# A two-helix minibinder against a Paraburkholderia acyl-CoA dehydrogenase family protein

The surface this binder covers is a largely hydrophobic patch of helices and adjoining loops on an acyl-CoA dehydrogenase family protein from Paraburkholderia. The binder has 64 residues, arranged as an N-terminal loop and two helices. All structures and binding outcomes here are computer predictions, judged by a model's score for the interface and not by experiment.

Target sequence: MTHEVDRMLDEIRKLAPSIRTRAAEIEAARRMPSDLVETLKAIGIYRMFVPRSHGGMELDLPKGLRVIVELAKIDGSLGWTAMIASGSALIASLLNIRTYDQVYEGGPDVILAGSS

Starting binder: MNFSNLDPETKRDLIEQLDNVERLLDEDEAEVEESDESDFAKAVMRQFFRNSRREARSMKRQLQ

Backbone model:
């Protein structure tokens, strides 16, 4: 879905000044602030590879990776965090439907990073 | 992920599906390497594939 990618890239670029201003806060906390996580959820970062049947965008992998690249250009830690979360979501989306339903009972924005 | 609630048949099926996931990741990475993406983009995308393969393997270990 090319226009979904263009929309997300535009929203991410609008966030870039805010993320740069908060770089010290993010580094000191050693984790993403919860309000930034909620903003990224609203943009759709955590549901890029989730199937449409479960409320996701079901993006082609190369298209979703362009979004992760843009995040990495803005802030390496942001890119890495999004990479881990979306990779987990991709793997979950490729499992059979029975296991998938167990993982995503809470909705398409389930963040799987840190499960182990 | 917490695998403790999965029955043994589901665990076995998951291992096979994770093998398929690794094969898909290898195919997609080859496509990225052949693309006209910038060197920076390819480096980020390679890291994604490495991390995703590592996660799939970790999940297989937890299932065994």
């Amino acid at each position: 879905m090319t226009h979904e990618v263009d929309r997300m890239l535009d929203e991410i670029r609008k966030l870039a000044p805010s993320i740069r201003t908060r770089a010290a806060e993010i580094e000191a906390a050693r984790r993403m602030p919860s309000d930034l996580v909620e903003t990224l959820k609203a943009i759709g970062i955590y549901r890029m590879f989730v199937p449409r049947s479960h409320g996701g965008m079901e993006l082609d992998l190369p298209k979703g990776l362009r979004v992760i690249v843009e995040l990495a250009k803005i802030d390496g830690s942001l890119g890495w965090t999004a990479m881990i979360a979306s990779g987990s979501a991709l793997i979950a989306s490729l499992l059979n439907i029975r296991t998938y339903d167990q993982v995503y009972e809470g909705g398409p924005d389930v963040i799987l990073a840190g499960s182990s | 992920m917490n695998f403790s609630n999965l029955d043994p048949e589901t665990k076995r099926d998951l291992i096979e599906q994770l093998d398929n996931v690794e094969r898909l990741l290898d195919e997609d990475e080859a496509e990225v390497e052949e693309s006209d993406e910038s060197d920076f983009a390819k480096a980020v995308m390679r890291q994604f594939f490495r991390n995703s393969r590592r996660e799939a393997r970790s999940m297989k270990r937890q299932l065994q």

At the start, binder helix 2 runs from target Val69 and Ala72 across Met83 to Ile91, while helix 1 lies against target Leu61, Leu94 and Leu95. All substitutions are in the binder, and each mutant is compared with the parent sequence, meaning the best design up to that point.

## The middle of helix 2

Met45→Glu replaces a side chain resting on target Leu65, Arg66 and Val69. The mutant is superior by the score and becomes the parent sequence. Glu45 keeps Leu65 and Val69 but no longer packs against Arg66. Binder Phe48 gains target Phe49, while binder Leu18, Leu24 and Glu55 lose some packing. Glutamate may suit this spot because its methylenes cover hydrophobic surface while its charge stays near the arginine, although no salt bridge is modelled.

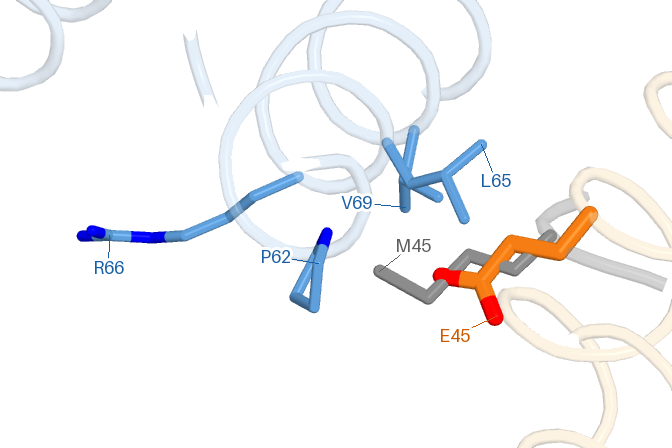
Met45→Glu beside target Leu65, Arg66 and Val69, with the old side chain gray, the new one orange and target residues blue. Dashes in these pictures mark polar contacts in a single prediction; the discussion ignores those that don't recur across predictions.

Glu45→Trp + Ser52→Ile alters that contact with target Leu65 and Val69, along with a serine that grazes target Gly87 and Ile91. By the score, the pair is inferior. Ile52 packs against both neighbours, but Trp45 trades Val69 for target Pro62, and binder Val21, Val44 and Phe49 each lose a contact. The bulky indole may unsettle the helix, though either substitution could be responsible.

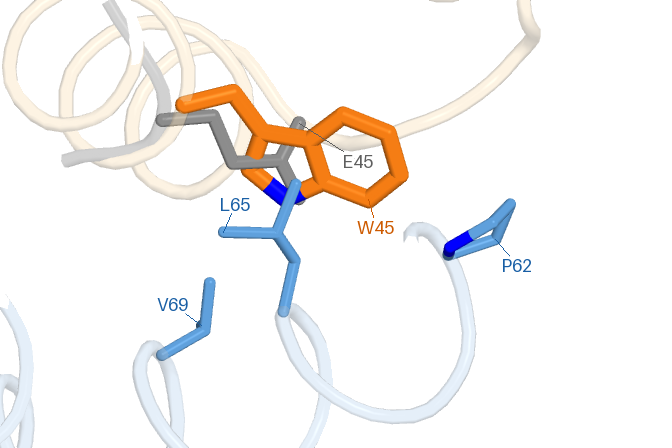
Glu45→Trp with target Pro62, Leu65 and Val69.

In Asn51→Lys + Ala56→Leu, the asparagine lies on target Trp80 and Ile84, and the alanine only brushes target Ile91. The result is far inferior. Leu56 reaches Ile91, but Lys51 keeps only Trp80, and binder Val21 and Phe48 each give up a contact. A positive charge beside hydrophobic residues is a plausible cost, as is crowding by the leucine.

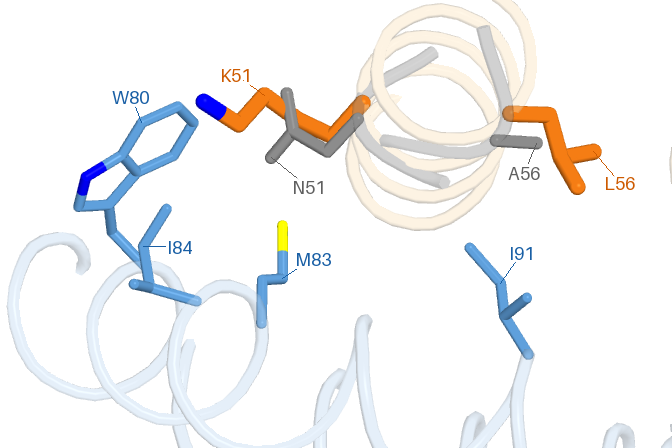
Asn51→Lys + Ala56→Leu with target Trp80, Ile84 and Ile91.

Gln47→Leu + Phe49→Arg + Asn51→Phe changes three packed residues: Gln47 on target Trp80 and Met83, Phe49 on target Leu61 and Leu65, and Asn51 on target Trp80 and Ile84. This mutant scores as far inferior, and the model cannot place it reliably. Putting arginine against two leucines is chemically suspect, but there are no dependable contacts to confirm that reading.

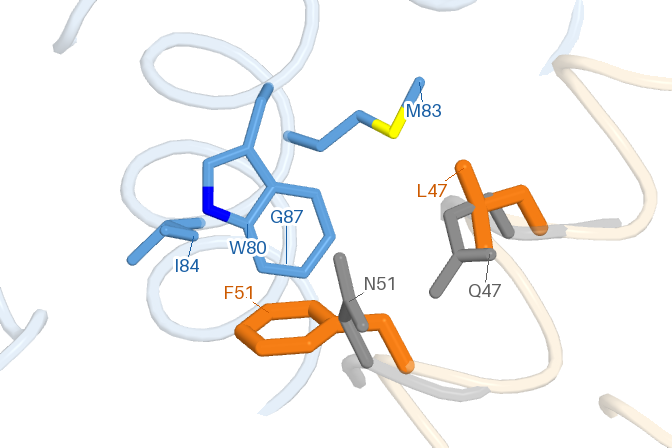
Gln47→Leu and Asn51→Phe with target Trp80, Met83 and Ile84.

## The contacts with target Leu61 and Leu65

Asp13→Ser + Phe49→Tyr shortens a helix 1 residue that skims target Asn96 and Thr99, and adds a hydroxyl to the ring on target Leu61 and Leu65. The score rates it inferior. Tyr49 keeps both leucines, while Ser13 has no lasting contact. Binder Leu18 gains target Leu95, but Gln17 loses its hydrogen bond to target Thr99, and binder Val21 and Glu45 lose packing. The hydroxyl may be poorly accommodated, although the serine could also contribute.

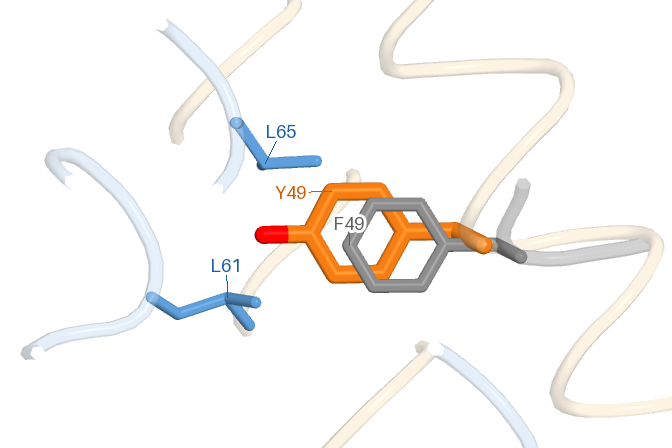
Phe49→Tyr with target Leu61 and Leu65.

Glu45→Asp + Phe49→Tyr pairs the same ring change with a shorter acid where glutamate covers target Leu65 and Val69. This combination is far inferior. Tyr49 again holds its leucines, but Asp45 hardly reaches either partner. The Gln17 hydrogen bond to target Thr99 goes again, as do contacts from binder Asp28 and Val44. The steeper fall than in the other tyrosine mutant suggests that position 45 needs length as well as charge. Aspartate is also a poorer helix former.

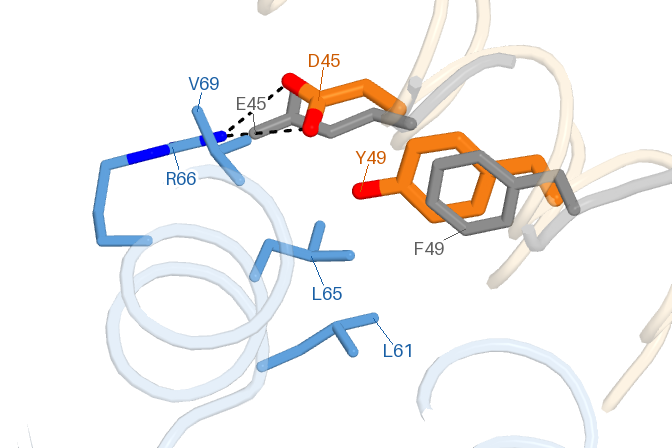
Glu45→Asp + Phe49→Tyr with target Leu61, Leu65 and Val69.

Val21→Ala + Glu45→Leu + Phe48→Leu involves the valine on target Ile91 and Leu94, the glutamate on target Leu65 and Val69, and the central ring, which meets target Phe49, Leu61, Leu65, Ile68, Met83, Gly87 and Leu90. It proves far inferior, with no trustworthy bound arrangement. Shrinking Phe48 probably leaves the core underfilled, but its share cannot be separated from the others.

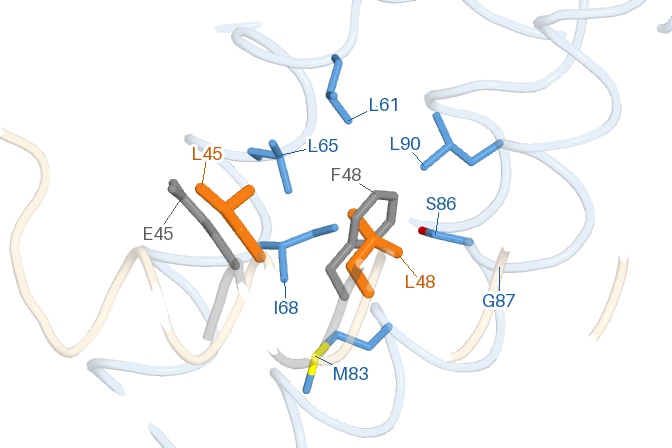
Glu45→Leu and Phe48→Leu with target Leu61, Leu65, Ile68, Met83 and Leu90.

## The N-terminal loop and the flanks of the core

Asn5→His changes a loop residue with no persistent target contact. The score is essentially unchanged, and the parent sequence stays. His5 only grazes target Gln102, apparently too little to matter.

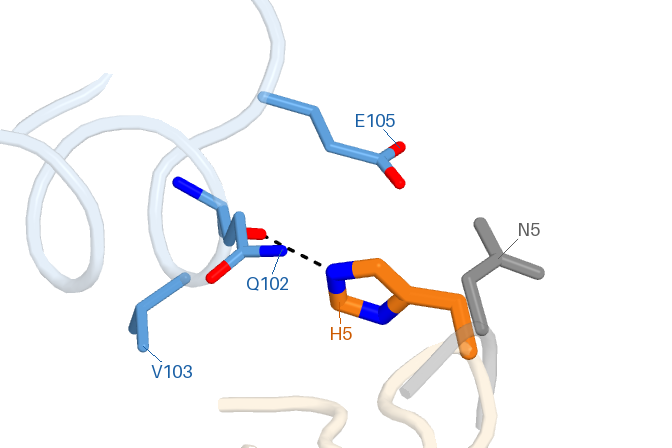
Asn5→His near target Gln102 and Val103.

Asp28→Ala + Asn51→Leu removes a helix 1 acid lying on target Leu61 and the amide on target Trp80 and Ile84. Superior by the score, this mutant is carried forward. Ala28 scarcely touches Leu61, Leu51 packs on Trp80 and Met83, and binder Phe48 loses target Phe49. Both substitutions take polar groups off hydrophobic surface and favor helix formation, so either could supply the gain.

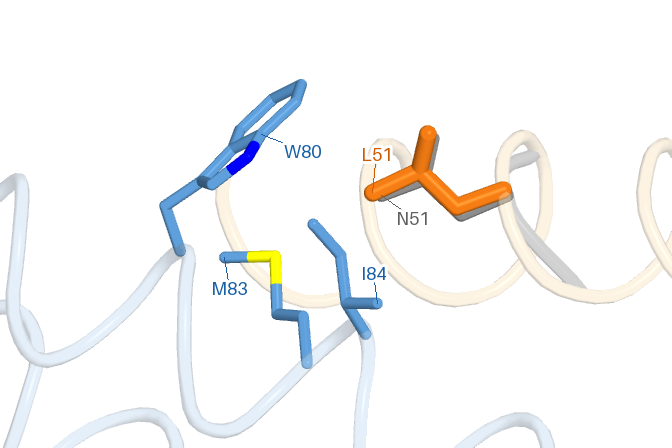
Asn51→Leu with target Trp80, Met83 and Ile84.

Asn5→His + Leu24→Phe + Ser52→Thr changes two residues that currently lack a stable target contact, plus the serine skimming target Gly87 and Ile91. The mutant comes out superior and is the new parent sequence. Phe24 bridges target Leu61 and Leu94, Thr52 packs on Gly87 and Ile91, and His5 again just brushes target Gln102. Since histidine alone made little difference, the added packing at 24, 52 or both is the likelier cause.

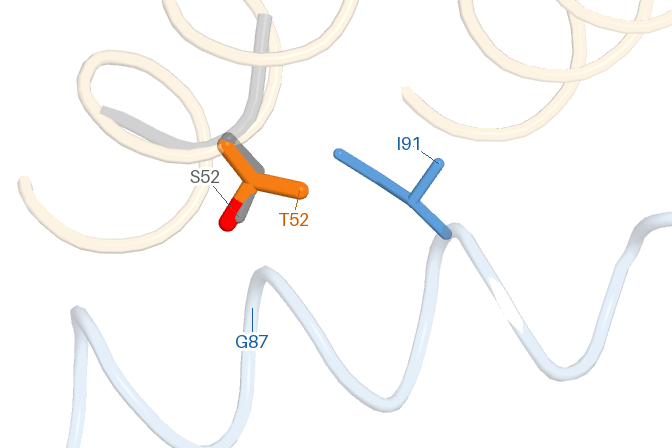
Ser52→Thr with target Gly87 and Ile91.

Phe24→Met + Leu51→Arg replaces the ring on target Leu61 and Leu94 and the leucine on target Trp80 and Met83. The score finds this inferior. Met24 makes only glancing contacts, and Arg51 exchanges Met83 for target Ile84, while binder Val44 also loses Met83. Looser packing at 24 could explain it, as could the charge at 51, echoing the lysine mutant.

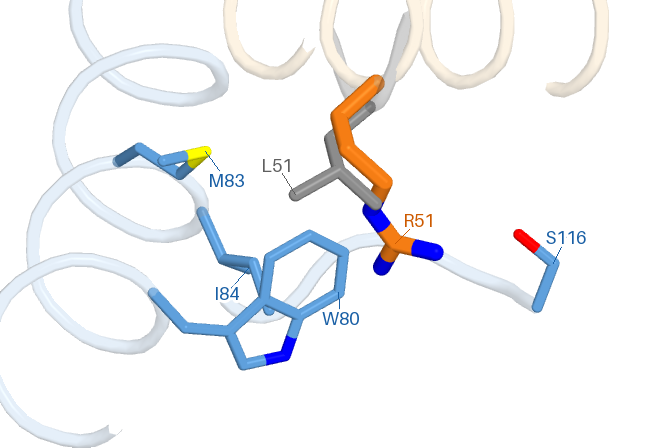
Leu51→Arg with target Trp80, Met83 and Ile84.

Phe24→Pro + Phe49→Asn removes both rings that flank target Leu61, the first also touching target Leu94 and the second target Leu65. The outcome is far inferior. Pro24 barely reaches Leu94, Asn49 barely reaches Leu61, and binder Gln17 loses its hydrogen bond to target Thr99. New contacts from binder Ala28 and Ala56 do not compensate. Lost aromatic cover and a proline within helix 1 probably both hurt.

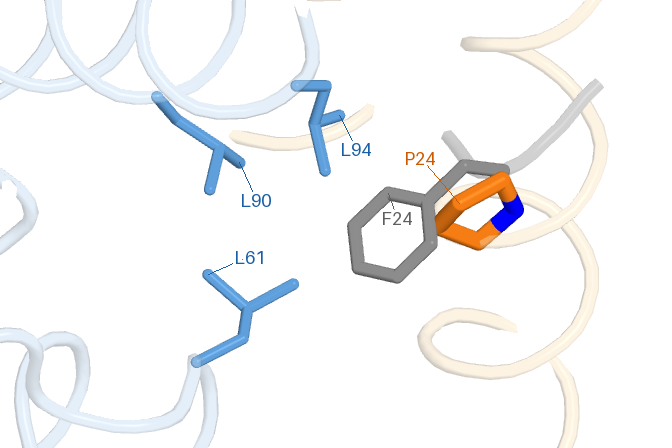
Phe24→Pro with target Leu61, Leu90 and Leu94.

## The polar rim and the face around target Leu94

Gln17→Ala truncates a helix 1 residue that packs on target Leu95 and hydrogen-bonds to target Thr99 and the backbone of target Asn96. By the score it is inferior. Ala17 loses both bonds and only skims Leu95, although binder Leu18 picks up that leucine. As a lone substitution, this is direct evidence that the glutamine contributes to predicted binding.

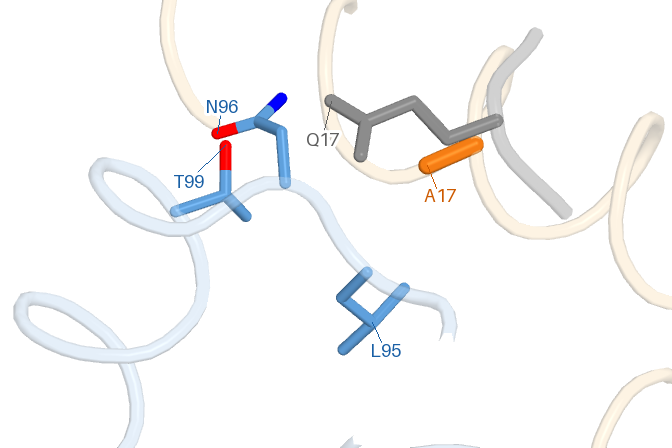
Gln17→Ala with target Leu95, Asn96 and Thr99.

Ser58→His alters a position late in helix 2 with no regular target partner. The mutant is level with the parent sequence and is not kept. His58 finds no partner either, and a new contact between binder Leu51 and target Ile84 brings no evident benefit.

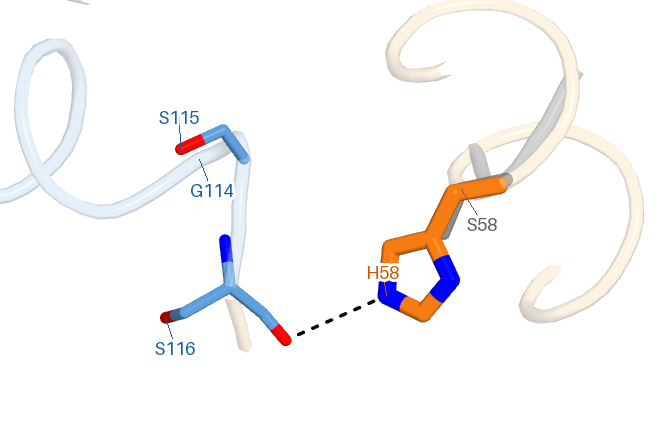
Ser58→His with target Gly114, Ser115 and Ser116.

Arg61→His, near the binder's C-terminus, likewise replaces a residue with no sustained target contact. The score hardly moves, so arginine stays. His61 remains off the interface. Binder Gln17 swaps its hydrogen bond to target Thr99 for packing on target Asn96, suggesting that this one bond is not indispensable.

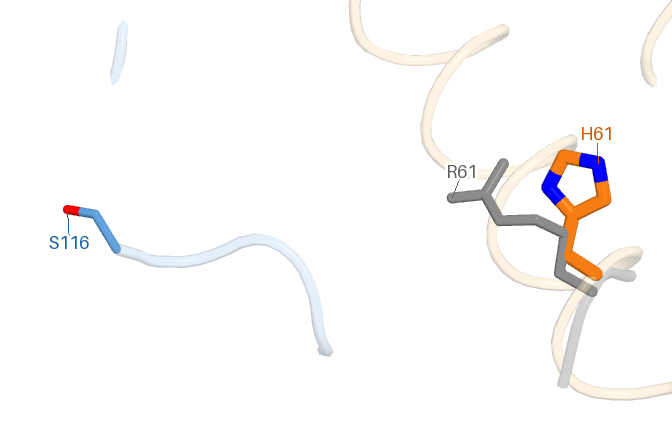
Arg61→His with target Ser116.

Val21→Ile + Leu51→Pro enlarges the valine on target Leu94 and replaces the leucine on target Trp80 and Met83. The mutant is far inferior, and no credible complex emerges. Proline probably disrupts helix 2 at the heart of the interface, so little can be concluded about isoleucine.

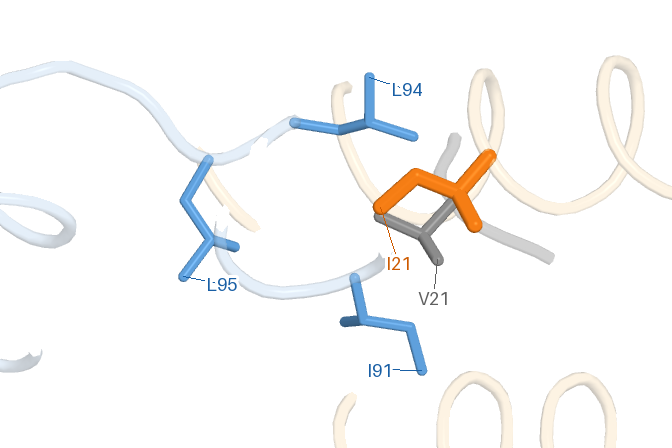
Val21→Ile with target Ile91, Leu94 and Leu95.

## The resulting interface

The best design carries Asn5→His + Leu24→Phe + Asp28→Ala + Met45→Glu + Asn51→Leu + Ser52→Thr. It is far superior to the start by the score, and its interface is predicted with confidence.

Final binder: MNFSHLDPETKRDLIEQLDNVERFLDEAEAEVEESDESDFAKAVERQFFRLTRREARSMKRQLQ

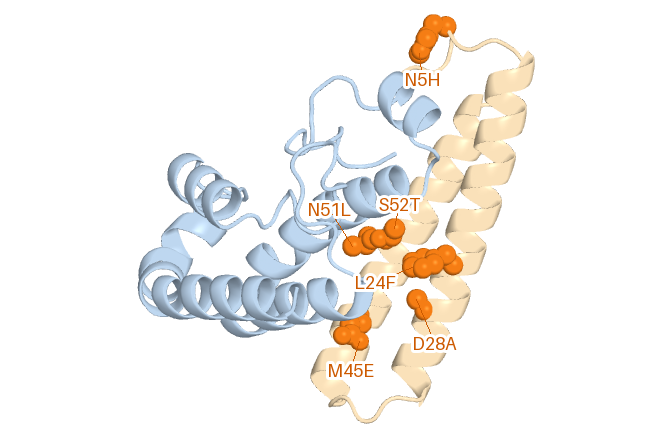
The final complex, with the target pale blue, the binder pale orange and the side chains that differ from the start as orange spheres.

The predictions favor a hydrophobic core centered on binder Phe48, with Phe24 and Phe49 covering target Leu61, Leu65 and Leu94. Binder Phe40 and Val44 on target Val69 and Ala72, and Glu55 hydrogen-bonded to target Ser88, persist from the start but are untested.

The clearest preferences, each from a lone substitution, are glutamate over methionine at binder position 45, beside target Leu65 and Val69, and glutamine over alanine at 17, at the target's Leu95–Thr99 rim. Combined mutants support leucine at 51 against target Trp80 and Met83, threonine at 52 against target Gly87 and Ile91, and alanine at 28. Histidine at binder position 5, 58 or 61 makes little difference.

With the caution that these were tried only in combination, the predictions disfavor proline within either helix, a positive charge at 51, aspartate or tryptophan at 45, smaller side chains at 24 and 48, and polar groups at 49.